# Mutating a nanobody against a DUF2493 domain-containing protein

A glutamate on one helix of the target, a DUF2493 domain-containing protein, lay beneath the starting nanobody's CDR2 loop, with CDR1 and CDR3 meeting the surface nearby. All structures and outcomes here were computed, and no binding was measured.

Target sequence: MHKVFISGSMRIKNINHDVLRRIDNIIDSEFQVLVGDADGVDASIQSYLVTKGAKSVLVYCTGSQPRNNVGGWDTNNVQTNHSPGTRAYFTAKDLVMADDCDYGLMIWDAKSTGTLSNAIELLKRKKSSLVFVNKEKLFIKVKTVIDLESLVSYMSESALSKADKKIGLHLSIEKFKNEQSSLF

Starting nanobody: QVQLQESGGGLVMTGGSLRLSCAVSGRNLRRLFMAWFRQAPGKEREFVSGMLWSLKTTYSADSVKDRFTISRDKTKNTVYLQMNSLKPEDTAVYYCAAFILPQYVNGGTYISDIYWGQGTQVTVSS

Positions are numbered sequentially along each chain, not by an antibody scheme. Every mutation was in the nanobody, and each design was compared with the parent sequence, meaning the best one so far.

Design 1. The mutations were S to N at position 54 and K to E at 56 in CDR2, and V to W at 105 in CDR3. S54 had grazed target S153 and L160, K56 had touched and backbone-bonded to H170, and V105 had rested against L138. Together they greatly impaired predicted binding. The model found no reliable pose, and no single mutation could be blamed.

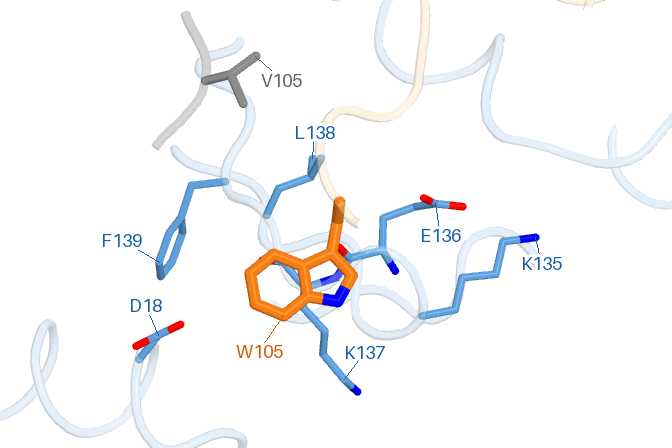
V to W at position 105, overlaid on the parent pose near target L138 and F139, with the old side chain gray, the new one orange and target residues blue. Dashes in these pictures mark polar contacts in a single prediction; the description keeps to bonds found in a majority of the models.

Design 2. T to Y at position 109 replaced a CDR3 residue with no steady target contact. The predicted effect was favorable, and this became the parent sequence. Y109 made no steady contact either, but nanobody V105 now reached target I140, suggesting an indirect effect on the loop.

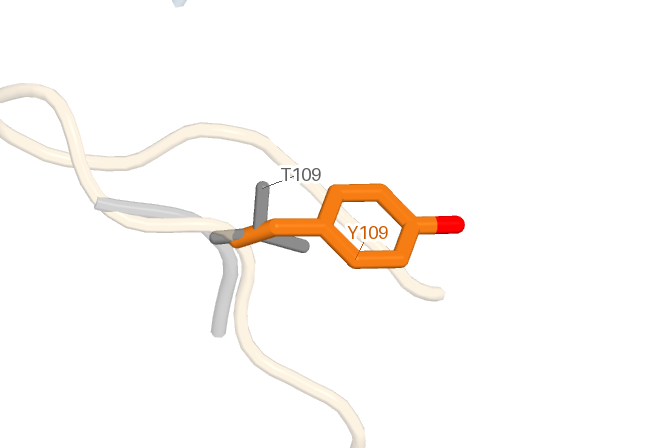
T to Y at position 109, with no target residue close enough to draw.

Design 3. This combined L to W at position 55 in CDR2 with L to M at 101 and N to S at 106 in CDR3. L55 had nestled among target E149, V152, L160 and H170, while L101 had touched I146. N106 had lain against L138 and hydrogen-bonded to the F139 backbone. Per the model, recognition was probably severely impaired. No dependable pose emerged, and the three effects could not be separated.

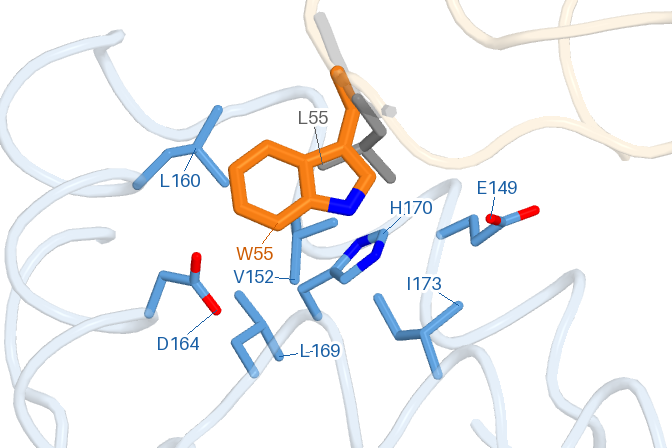
L to W at position 55, among target E149, V152, L160 and H170.

Design 4. The mutations were R to L at position 31 in CDR1, T to L at 58 in CDR2 and N to Y at 106. R31 had contacted target S153 and hydrogen-bonded to Y154, T58 had backbone-bonded to K177, and N106 had held F139. The parent sequence had a large predicted advantage, and the variant could not be placed confidently. Lost side-chain hydrogen bonds may have contributed.

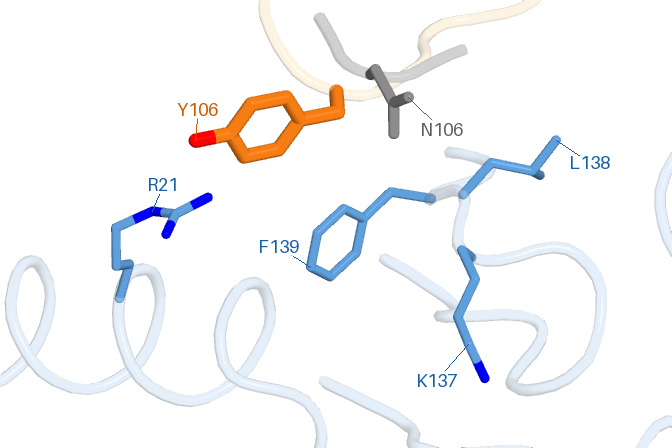
N to Y at position 106, near target K137, L138 and F139.

Design 5. L to R at position 55 altered only the leucine lying against target V152 and L160. This was predicted to be a much worse binder, with no reliable pose. A long, charged side chain probably suited that partly hydrophobic pocket poorly.

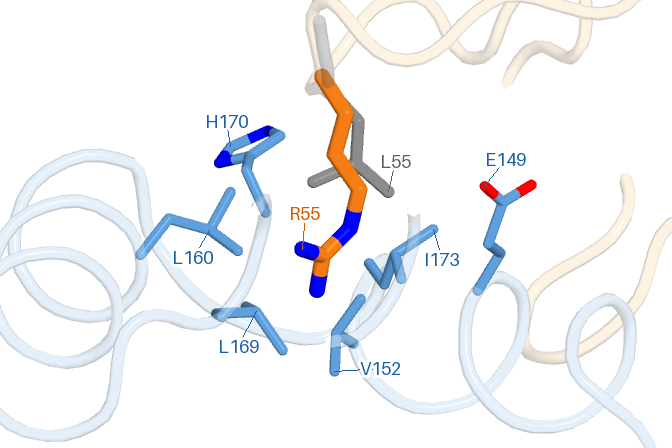
L to R at position 55, overlaid on the parent pose among target E149, V152, L160 and H170.

Design 6. P to K at position 102 replaced a CDR3 proline that had brushed target I146, D147 and S150. Introduced into the parent sequence, it weakened predicted binding. K102 found no steady partner. Nanobody Q103 shifted from target S150 to K141 and D147, while the backbone bonds from Y104 to target K141 and from K56 to target H170 disappeared. The rearrangement apparently cost more than it gained here.

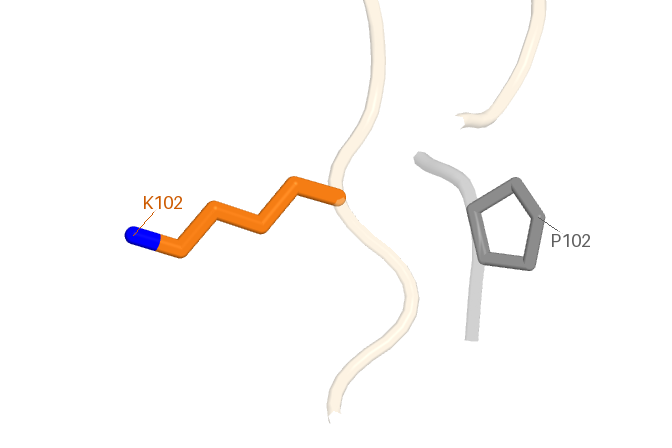
P to K at position 102, with no target residue within drawing range.

Design 7. L to A at position 101 shortened the CDR3 side chain touching target I146. The computed effect was strongly unfavorable, leaving no trustworthy pose. Leucine's bulk probably supported the interface or the shape of the loop.

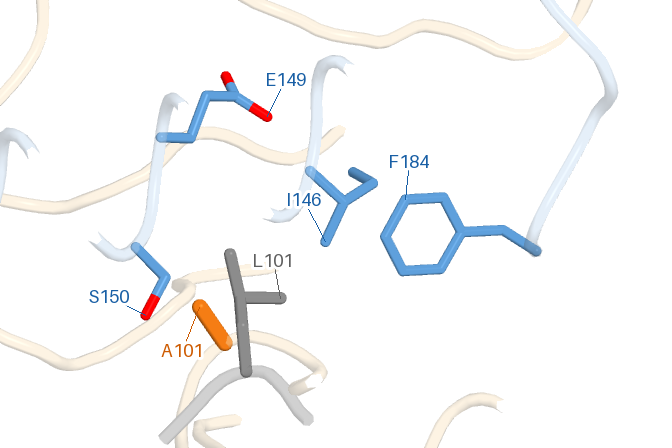
L to A at position 101, near target I146, E149 and F184.

Design 8. Y to L at position 104 changed a CDR3 residue that had rested against target K141 and paired with its backbone. According to the model, recognition probably suffered. Leucine kept both interactions, so the contacts did not explain the decline.

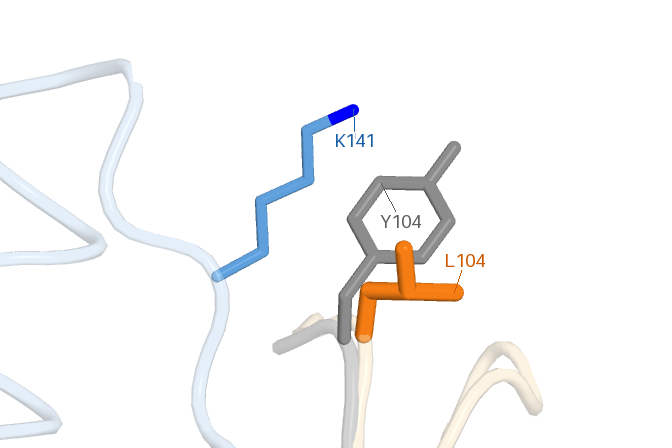
Y to L at position 104, beside target K141.

Design 9. This joined R to Y at position 30 in CDR1 with L to V at 101 and Y to L at 104. R30 had hydrogen-bonded to the backbone of target Y154 and M155, L101 had met I146, and Y104 had paired with K141. Predicted binding heavily favored the parent sequence, and the variant had no reliable pose. L104 had already been unfavorable alone, and shortening L101 may have added to the loss.

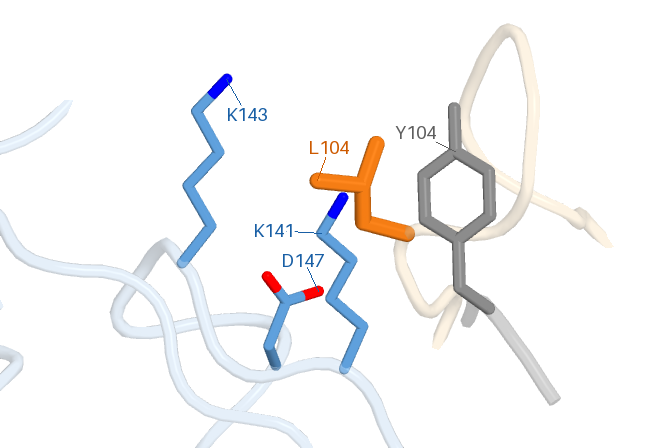
Y to L at position 104, near target K141, K143 and D147.

Design 10. R to Y at position 30 accompanied two CDR2 mutations, L to Y at 52 and Y to H at 59. R30 had bonded to the target backbone, and L52 had touched E149. Y59 had hydrogen-bonded to E149 while contacting I146, K177, L183 and F184. The result was probably a better binder in the model, and became the parent sequence. Y30 lay along target M155 to E157, bonding to the backbone. Y52 covered E149, S150 and S153 and hydrogen-bonded to S150, while the smaller H59 kept the E149 bond. The tyrosines' broad rings and hydroxyls may have suited this polar surface, although no mutation was tested alone.

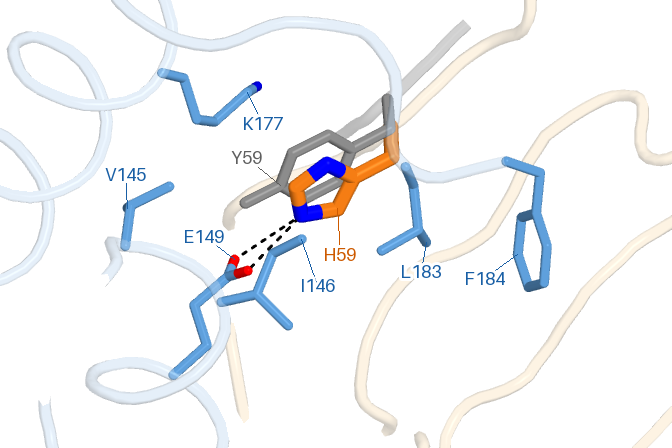
Y to H at position 59, near target I146, E149, K177 and L183.

Design 11. N to G at position 106 removed the side chain that had touched target L138 and bonded to the F139 backbone. The mutation reduced predicted binding. Glycine only skimmed F139, and new contacts from framework F37 and F47 to target F184 and L183 did not compensate. Asparagine had probably helped secure CDR3 to the target strand.

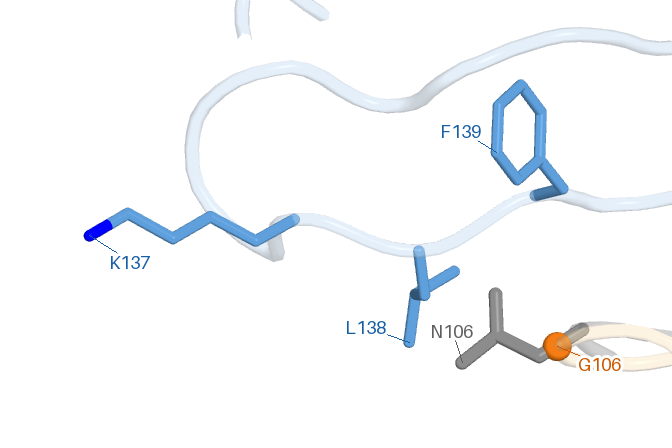
N to G at position 106, beside target K137, L138 and F139.

Design 12. P to K at position 102 was tried again, in a parent sequence where the proline had no steady target contact. The predicted effect was strongly favorable, and the mutation was carried forward. K102 also lacked a steady partner. However, nanobody Y30 exchanged its bonds to the M155 and E157 backbone for bonds to target E136 and the Y154 backbone, and H59 lost contact with K177. Replacing the rigid proline may have let the nanobody settle differently. The contrast with design 6 showed that the outcome depended on the residues at positions 30, 52 and 59, taken together.

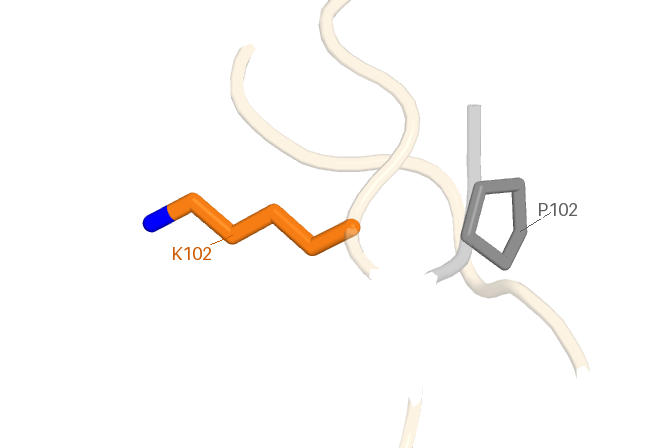
P to K at position 102, with the old nanobody overlaid on the new pose and no target residue near enough to show.

Design 13. L to V at position 55 shortened the side chain lying among target E149, V152, L160 and H170. The model indicated probably poorer recognition. Valine touched only V152 and S153, and nanobody K56 lost its backbone bond to H170. Hydrophobicity alone seemed insufficient without leucine's reach and shape.

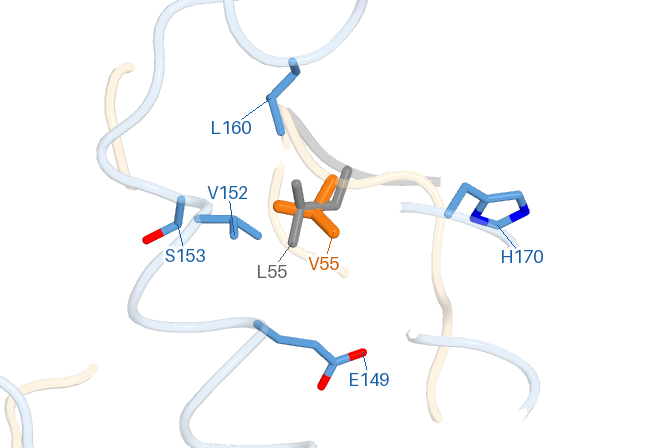
L to V at position 55, near target V152, S153, L160 and H170.

Design 14. F to Y at position 33 added a hydroxyl to a CDR1 ring resting against target L183. Predicted binding was roughly tied, and the parent sequence was retained. Tyrosine kept the same contact, and its hydroxyl found no target partner.

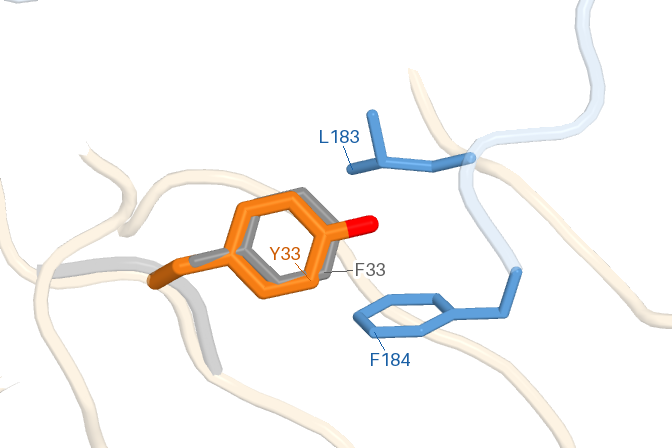
F to Y at position 33, beside target L183 and F184.

Design 15. Y to K at position 109 replaced a tyrosine that by now lay against target I146 and S150 and hydrogen-bonded to D147. This was predicted to be a far worse binder. Lysine still touched I146 and formed a salt bridge with D147, but lost S150, while nanobody Y30 lost its bond to target E136. The charge pair apparently could not replace the ring's broad contact.

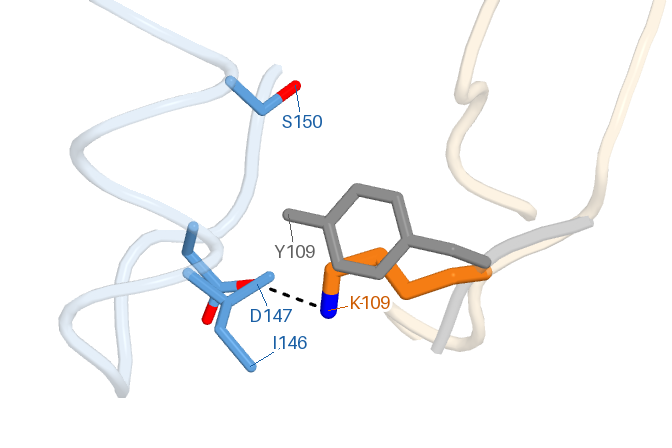
Y to K at position 109, against target I146, D147 and S150.

Design 16. The mutations were S to E at position 54 and T to W at 58 in CDR2, and I to A at 111 in CDR3. S54 had grazed target S153, E157 and L160, T58 had backbone-bonded to K177, and I111 had lacked steady contact. The combination impaired predicted binding. W58 kept the backbone bond and A111 found no partner, but E54 sat close to target E157. Repulsion between the glutamates was a plausible, though unisolated, cause.

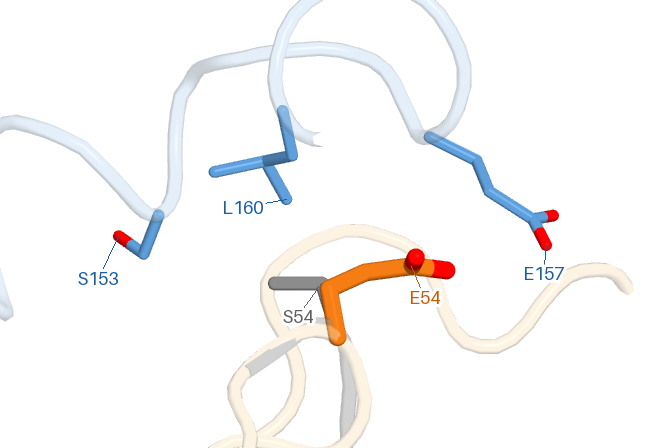
S to E at position 54, near target S153, E157 and L160.

Design 17. This combined L to T at position 55, K to W at 56 and T to S at 57. L55 had filled its pocket, and K56 had a salt bridge to target D164 and a backbone bond to H170. T57 had bonded to E149 and touched I173 and E174. The computed effect was unfavorable. W56 spread over target L160, D164, L169, H170 and I173, and S57 bonded to E149 and E174. However, both K56 bonds vanished and T55 scarcely reached the pocket, losses that may have outweighed the gains.

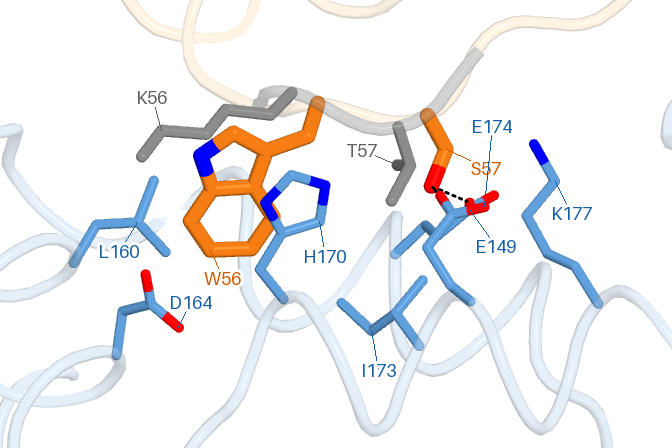
T to S at position 57 and K to W at 56, near target E149, D164, H170 and E174.

The best overall was design 12, predicted to bind far better than the start and modelled with a confident interface. It carried Y30, Y52, H59, K102 and Y109.

Final nanobody: QVQLQESGGGLVMTGGSLRLSCAVSGRNLYRLFMAWFRQAPGKEREFVSGMYWSLKTTHSADSVKDRFTISRDKTKNTVYLQMNSLKPEDTAVYYCAAFILKQYVNGGYYISDIYWGQGTQVTVSS

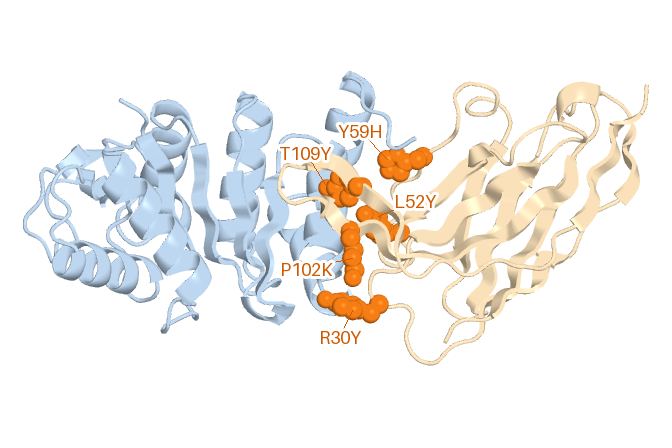
The final complex, with the target pale blue, the nanobody pale orange and the mutated side chains as orange spheres.

For this target, the predictions favored a CDR2 fitted around the central glutamate, E149, with hydrogen bonds to it from T57 and H59, tyrosine at 52 alongside, and leucine at 55 against target V152 and L160. Nanobody K56 and framework K74 supplied positive charges for target D164 and E157, while Y30 and R31 held target Y154. In CDR3, the predictions favored tyrosine at 109 over target I146, D147 and S150, and leucine at 101, which joined F33 and F47 on the hydrophobic target pair L183 and F184. Y104 and N106 were preferred where tested, although neither featured among the final contacts, and K102 helped only after positions 30, 52 and 59 had changed. The predictions argued against shorter or charged residues at 55, alanine at 101, lysine at 109 and, less certainly, an acidic side chain at 54 beside target E157.